A tyrosine on a β-strand, flanked by leucines and phenylalanines, marks the binding site of this PilZ domain-containing protein from an Anaerolineales bacterium. Charged side chains border that greasy surface.

The target sequence was: MSTQRKEPRKKLMAFTPVYDLRHKTLLGFVSDLTMKGAMVIGEKSVEVEKHFILGIEFPEAPPTMSATRIVVPARVAWCRQEEGPQNFNIGFEFTEVSAENGAVVEAVLARYQFRSVLDKSDLES

The starting minibinder, with 79 residues and three helices, was: ERNGLRPGETERERDRRYAKFFDKIPYEEIIEQFNRIRDRVLAIARRRSRSAEDREDLLNLIDAMRKTLAMLERRAAEQ

Modelled complex:
């Protein structure tokens, strides 16, 4: 039964990898995204206040855009260990978002949601 | 350090320079990506009861695995 207040359901964007482009390594996967930052689930801790050049590769492009990759300078705002080994939540604050990359993020947020942490919670709770 | 800009470099030039590094992510990192997607597929597949949402999640994750394998195949063909 749909309700009149409910917005159309957004597509689930599963497994959006985030790379450290300087070192060419996988940091983890997006668990939340805003215009100002991203939360990433990874297997290794990162030092708070450390700066990265993030590469975020969306699994599909928004309908009006051809780019699925963005380059975003960011700072680690926080890093928390979750339940179990090799399970870290990393909060990145974008230090610079170009108009072009901002438009990509906005288009993604208009159509997609992220749910990597919730999938683990569903299994354990 | 300062958002990774070189002297005299624009933000757009920096972004283009770093964007090339996507194509240089080592096999080991792409395999790790595949393995984490695989683990999520297994977690959902092991549920005693799967919803319509679980089915949609499985299909999306399988598609992500296929795309990750295509990345590996392309890298191998270029070397």
């Amino acid at each position: 039964m749909s309700t009149q207040r409910k917005e159309p359901r957004k597509k689930l964007m599963a497994f959006t990898p985030v790379y450290d482009l300087r070192h060419k390594t996988l940091l983890g996967f997006v668990s939340d995204l805003t215009m100002k930052g991203a939360m990433v689930i990874g297997e290794k801790s990162v030092e708070v206040e450390k700066h990265f050049i993030l590469g975020i590769e969306f699994p599909e492009a928004p309908p009006t855009m051809s780019a699925t990759r963005i380059v975003v300078p960011a700072r680690v705002a926080w890093c928390r260990q979750e339940e179990g080994p090799q399970n870290f939540n990393i909060g990145f604050e974008f230090t610079e978002v170009s108009a072009e990359n901002g438009a990509v993020v906005e288009a993604v947020l208009a159509r997609y949601q992220f749910r990597s942490v919730l999938d683990k919670s569903d299994l354990e709770s | 350090e300062r958002n990774g800009l070189r002297p005299g470099e624009t933000e757009r030039e920096r972004d283009r320079r770093y964007a090339k590094f996507f194509d240089k992510i080592p096999y080991e990192e792409i395999i790790e990506q595949f393995n984490r997607i695989r683990d999520r597929v297994l977690a959902i597949a092991r549920r005693r009861s799967r919803s319509a949402e679980d089915r949609e999640d499985l299909l999306n994750l399988i598609d992500a695995m296929r795309k990750t394998l295509a990345m590996l195949e392309r890298r191998a063909a270029e070397q």

All structures here were modeled, and every effect on binding is a computed estimate that no experiment has tested.

At the start, the binder's first helix laid Y18 and F22 across the target's strands, with F22 reaching that tyrosine, Y19. The second helix covered target F15 and F29, and the third paired acidic side chains with target R115. Each design was made from, and compared with, the best so far, called the template.

The first design changed N to T at position 3, F to V at position 21 and K to E at position 24. Predicted binding was improved, and this became the template. Binder position 24, in the first helix, had set lysine against target K24, whereas glutamate formed a salt bridge. The smaller V21 still touched target L21 and K24, while loop residue T3 gave up hydrogen bonds to target T95 and E96. The new charge pair was a plausible cause, though it was not isolated.

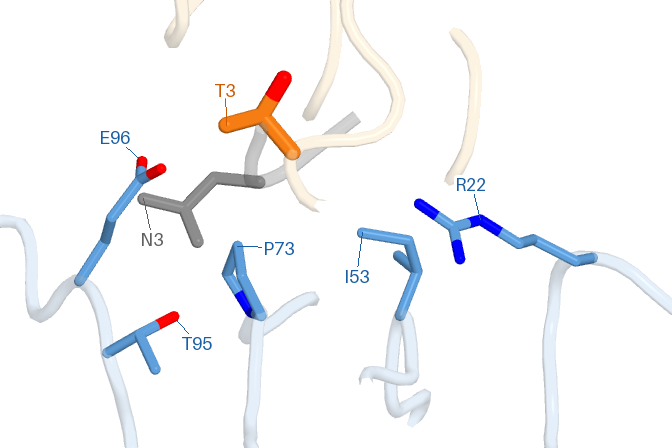
N to T at position 3 is shown near target R22, T95 and E96, with the old side chain gray, the new one orange and target residues blue. Each close-up shows one of several predicted models, with close polar atoms joined by dashes; the text goes by what most predictions agree on, which may be fewer bonds.

Changing A to M at position 19, I to V at position 30 and R to M at position 46 gave a poorer predicted binder. In the first helix, methionine rested on target R69 and V71, which alanine had only grazed. Neither second-helix position had a lasting target contact before or after, so the contacts did not explain the decline.

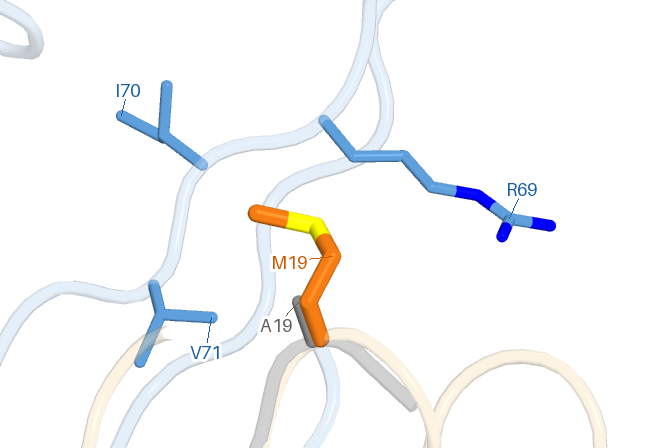
A to M at position 19, beside target R69, I70 and V71.

The next design combined E to P at position 11, A to M at position 19 and E to K at position 29, and was expected to hurt binding. Proline removed a negative charge near target E96, and methionine again met target R69 and V71. In the second helix, however, lysine lost the hydrogen bond from binder E29 to the backbone of target L26, a possible cost.

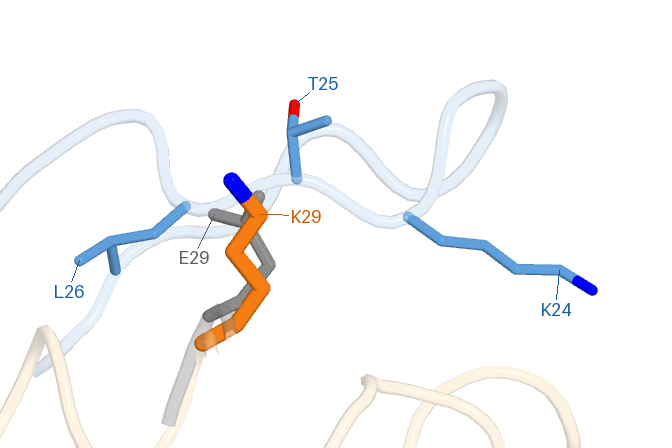
E to K at position 29, with target K24, T25 and L26.

With E to Q at position 1, G to R at position 4 and Q to M at position 33, predicted binding was reduced. The binder's opening loop lost a backbone hydrogen bond to target R22 and placed another positive charge beside it. In the second helix, M33 spread over target F15, P17, Y19 and F29 but lacked glutamine's hydrogen bond to Y19. Added nonpolar contact may not have repaid those costs.

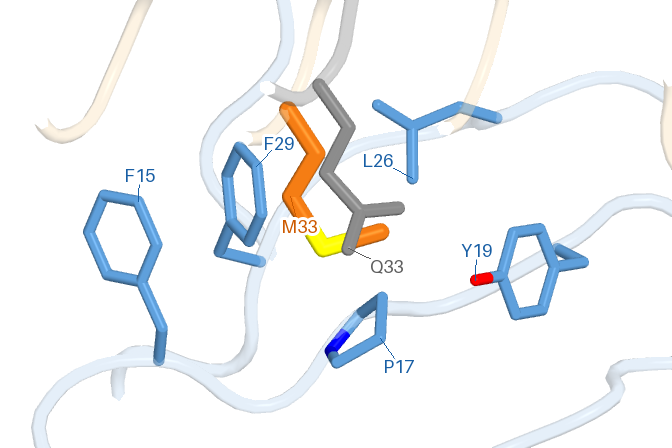
Q to M at position 33, among target F15, P17, Y19 and F29.

A design carrying E to A at position 1, E to K at position 29 and E to A at position 32 was computed to be strongly unfavorable. The charges near target E43 looked better, since A32 removed a neighboring acid and K29 formed a salt bridge. Yet K29 also approached target K44 and lacked the backbone bond to target L26, while binder Q33 left target P17 and Y19. That disruption probably outweighed the new pairing.

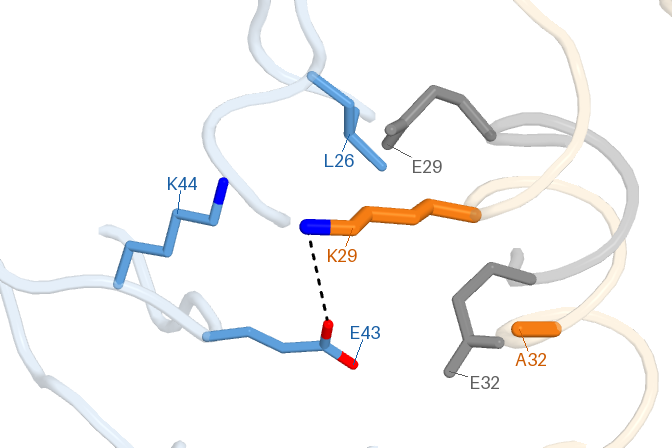
E to K at position 29 and E to A at position 32, near target L26, E43 and K44, with the old binder laid onto the new pose.

Mutating D to I at position 15, I to V at position 25 and M to K at position 71 was predicted to impair binding greatly. I15 drew back from target V71, and the shorter loop residue V25 kept target Y19 but lost target K24. In the third helix, K71 gained bonds to target Y19 and E57, apparently too little to offset the looser packing.

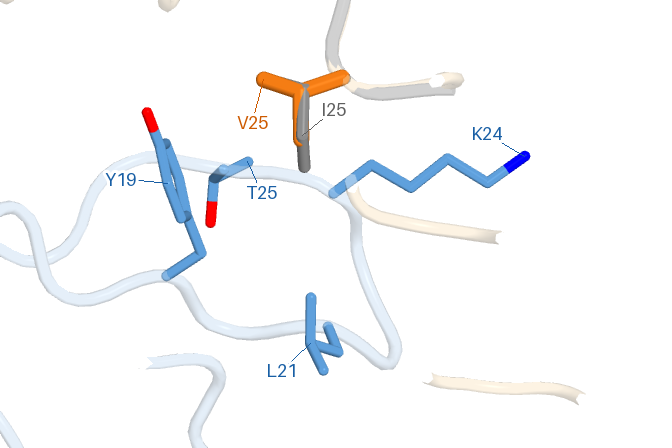
I to V at position 25, next to target Y19 and K24.

Together, R to Y at position 12, Y to A at position 18 and E to R at position 53 made a far poorer predicted binder. The ring of binder Y18 had covered target L21, R22, I53 and V71, whereas alanine reached only V71. In the third helix, R53 replaced a salt bridge to target R115 with a like-charge encounter. Either loss could have mattered, despite Y12 gaining contact with target E100.

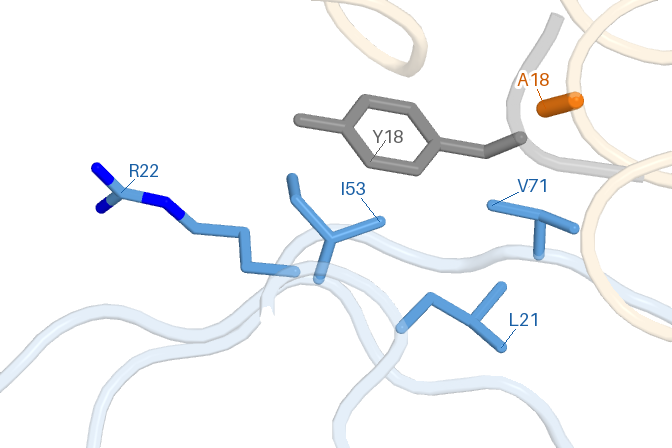
Y to A at position 18, facing target L21, R22, I53 and V71.

After R to Q at position 14, D to Q at position 23 and E to P at position 53, predicted binding was sharply reduced. These neutral replacements erased salt bridges to target E96, R69 and R115, respectively, and the binder moved on the target. Lost charge pairing was a likely cause, although proline may also have disturbed the third helix.

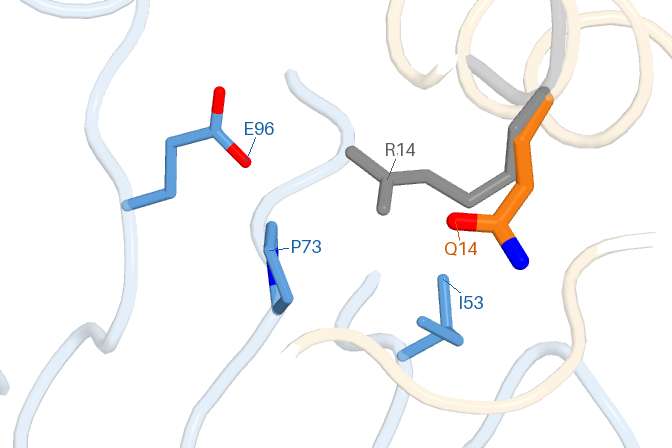
R to Q at position 14, near target I53, P73 and E96.

Another design joined E to P at position 11, I to V at position 30 and L to K at position 69. It was a better predicted binder and became the template. The binder settled differently, bringing V30 onto target Y19 and L26, and F34 onto target F15 and F29, while E29 released target T25 and L26. P11 removed an acid near target E96, and position 69 stayed off the interface. Better burial of the target's aromatic patch may explain the gain. P11 and V30 had each appeared in poorer designs, so neither guaranteed it.

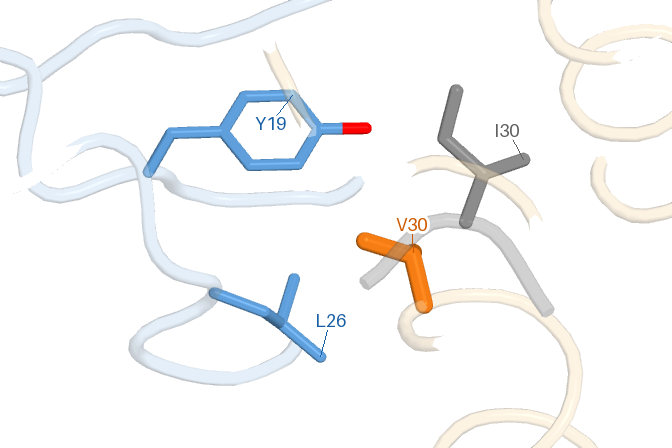
I to V at position 30, beside target Y19 and L26.

Changing E to I at position 1, R to Y at position 2 and L to A at position 72 was expected to hurt binding severely. The binder could not be placed reliably, leaving its new contacts unknown. In the template, E1 and R2 had met target R22 and H51, while L72 only brushed target P17, Y19 and F29. That third-helix leucine may have supported the binder's own fold.

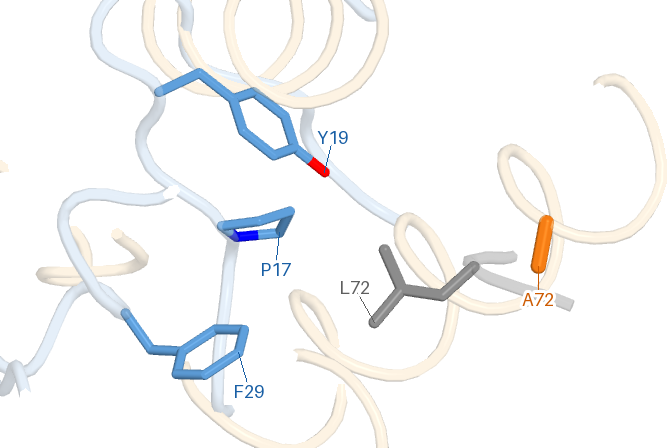
L to A at position 72, overlaid on the template's pose near target P17, Y19 and F29.

With V to F at position 21, E to K at position 24 and D to E at position 57, predicted binding was essentially unchanged, and the template stayed. Salt bridges to target K24 and R9 disappeared, although binder E57 still touched target L118 and F21 kept valine's partners. Binder Y27 gained contact with target Y19 and E57, perhaps compensating. The earlier mutations at positions 21 and 24 thus seemed dispensable here.

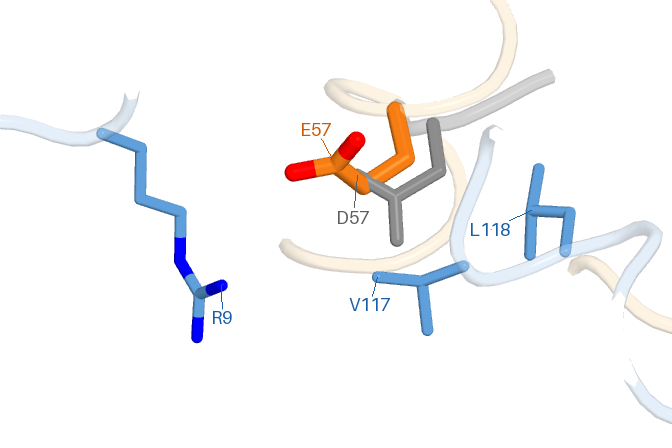
D to E at position 57, with target R9, V117 and L118.

The combination of F to L at position 22, K to L at position 67 and L to A at position 72 was computed to be highly unfavorable. No dependable bound arrangement emerged. Binder F22 had spanned target Y19, L21, G55, I56 and R69, a surface leucine might cover poorly, and K67 had paired with target E60. Both designs containing A72 lacked a clear placement, which cast suspicion on that mutation without isolating it.

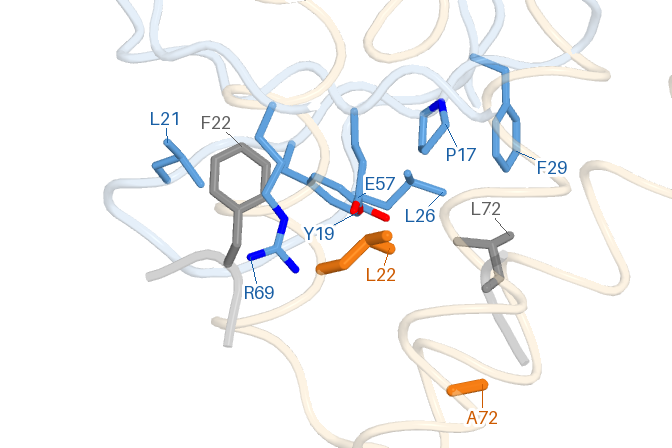
F to L at position 22 and L to A at position 72, overlaid on the template's pose near target Y19, L21, F29 and R69.

Mutating Q to G at position 33, I to L at position 37 and R to N at position 75 was computed to be about neutral and was not kept. Glycine surrendered contact with target L26 and a hydrogen bond to target E43. However, L37 still covered target F15 and F29, and N75 replaced a salt bridge to target E57 with a hydrogen bond while removing a positive charge near target R69. These effects may have balanced.

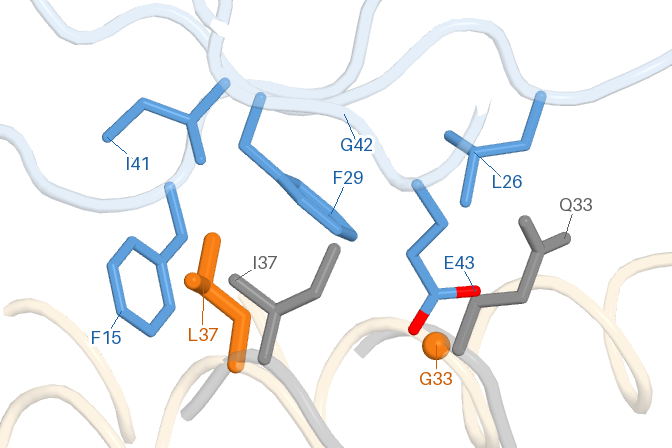
I to L at position 37 and Q to G at position 33, among target F15, F29, I41 and E43.

A design with T to R at position 3, G to W at position 4 and R to K at position 48 was a comparable predicted binder, so the template remained. R3 hydrogen-bonded to target H51, W4 lay across target R22 and H51 through I53, and K48 paired with target D122. Meanwhile binder E1, R2 and Y18 lost contacts, suggesting that the bulkier loop merely traded one grip for another.

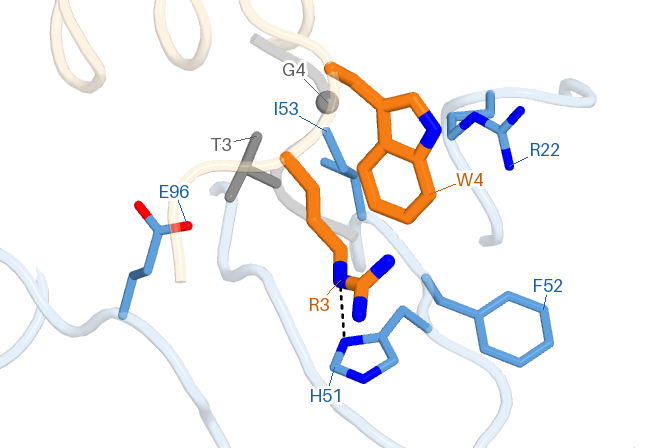
G to W at position 4 and T to R at position 3, near target R22, H51, F52 and I53.

Next, I to L at position 25, R to N at position 48 and K to L at position 69 were predicted to impair binding substantially. L25 kept target Y19 and K24, and N48 lost only a glancing contact with target D122. Yet the binder shifted toward its earlier arrangement, with V30 leaving target Y19 and L26 and E29 regaining its old partners. Because this accompanied the return of leucine at position 69, lysine there may have indirectly favored the newer fit.

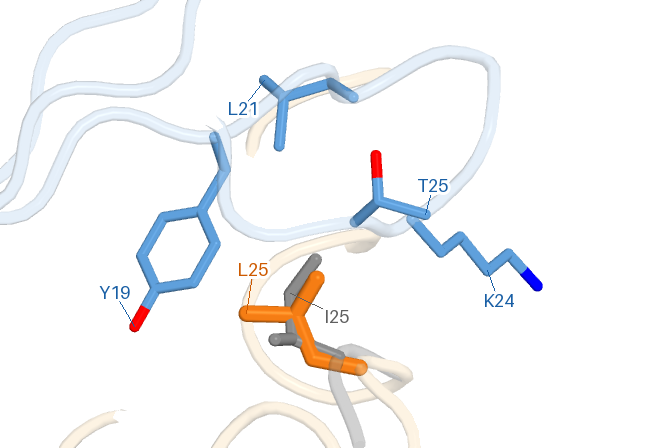
I to L at position 25, beside target Y19, L21 and K24.

Changing N to S at position 60, K to N at position 67 and M to L at position 71 left predicted binding about the same, and the template stood. Along the third helix, S60 remained marginal at target L12, N67 held target E60 by a hydrogen bond instead of a salt bridge, and L71 kept target E57 and P59 while losing P17. Retaining most partners apparently sufficed.

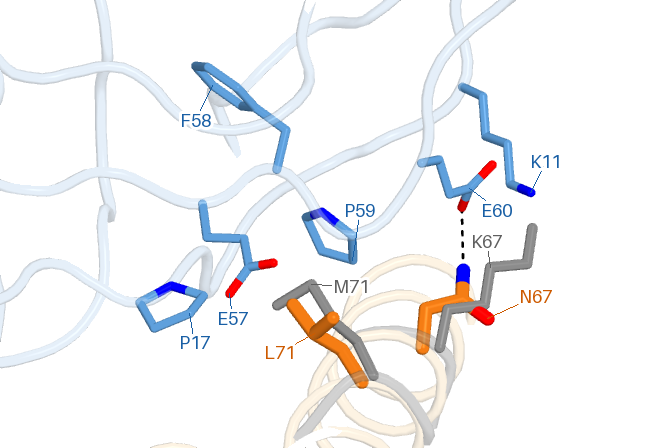
M to L at position 71 and K to N at position 67, with target P17, E57, P59 and E60.

The set of A to E at position 19, R to N at position 48 and K to P at position 67 was expected neither to help nor to hurt, and was not adopted. E19 only skimmed target R69 and V71, and P67 touched target E60 without the salt bridge. N48 again lacked a lasting contact, and its tolerance here made it an unlikely sole cause of the earlier large decline.

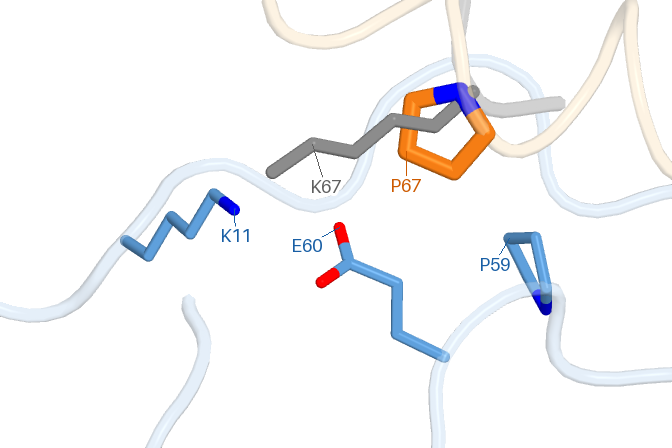
K to P at position 67, near target K11, P59 and E60.

With I to A at position 37, R to Y at position 48 and R to K at position 75, predicted binding was roughly unchanged, and the template was retained. Even alanine at position 37 reached target F15 and F29. Y48 met target L123, while K75 lost the salt bridge to target E57, again suggesting that this pairing was optional.

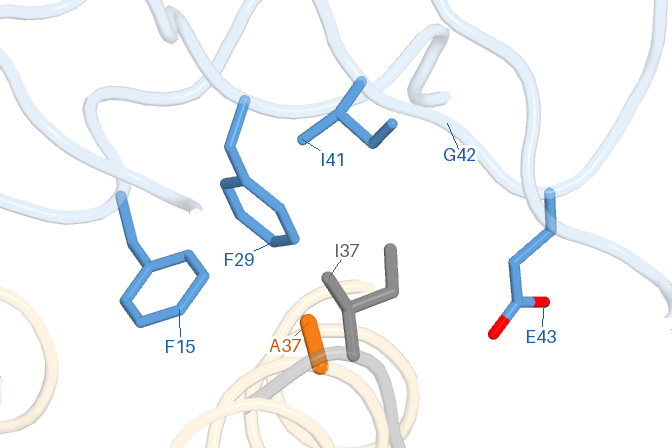
I to A at position 37, facing target F15, F29 and E43.

The best design overall was the ninth, a far better predicted binder than the start, with a confidently modeled interface. It carried T3, V21 and E24 from the first design, together with P11, V30 and K69.

Its sequence was: ERTGLRPGETPRERDRRYAKVFDEIPYEEVIEQFNRIRDRVLAIARRRSRSAEDREDLLNLIDAMRKTKAMLERRAAEQ

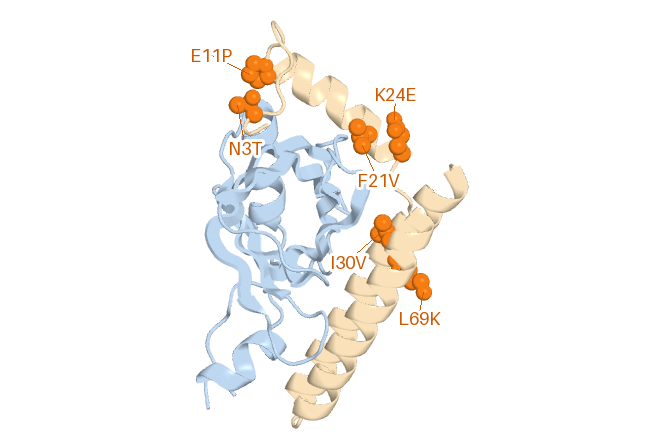
The whole final complex, with the target pale blue, the binder pale orange and side chains that differ from the start as orange spheres.

For this target, the predictions favored broad nonpolar coverage bordered by complementary charges, although mutations always came in groups and individual roles remain inferences. On the binder, that meant aromatic rings at positions 18 and 22 over the strands around target L21, isoleucine at position 25 and valine at position 30 against target Y19, and F34 with a nonpolar residue at position 37 over target F15 and F29. They also favored keeping binder R14 and D23 opposite target E96 and R69, with K69 and L72 as possible indirect supports. Binder positions 48, 67 and 75 were more forgiving.

The predictions argued against shrinking binder Y18, F22 or L72, reshaping I25, putting lysine at position 29, or placing positive charges beside the target's arginines. Extra contacts at the rim brought little predicted benefit, and the favored arrangement was the one that kept the second helix seated across the target's aromatic patch.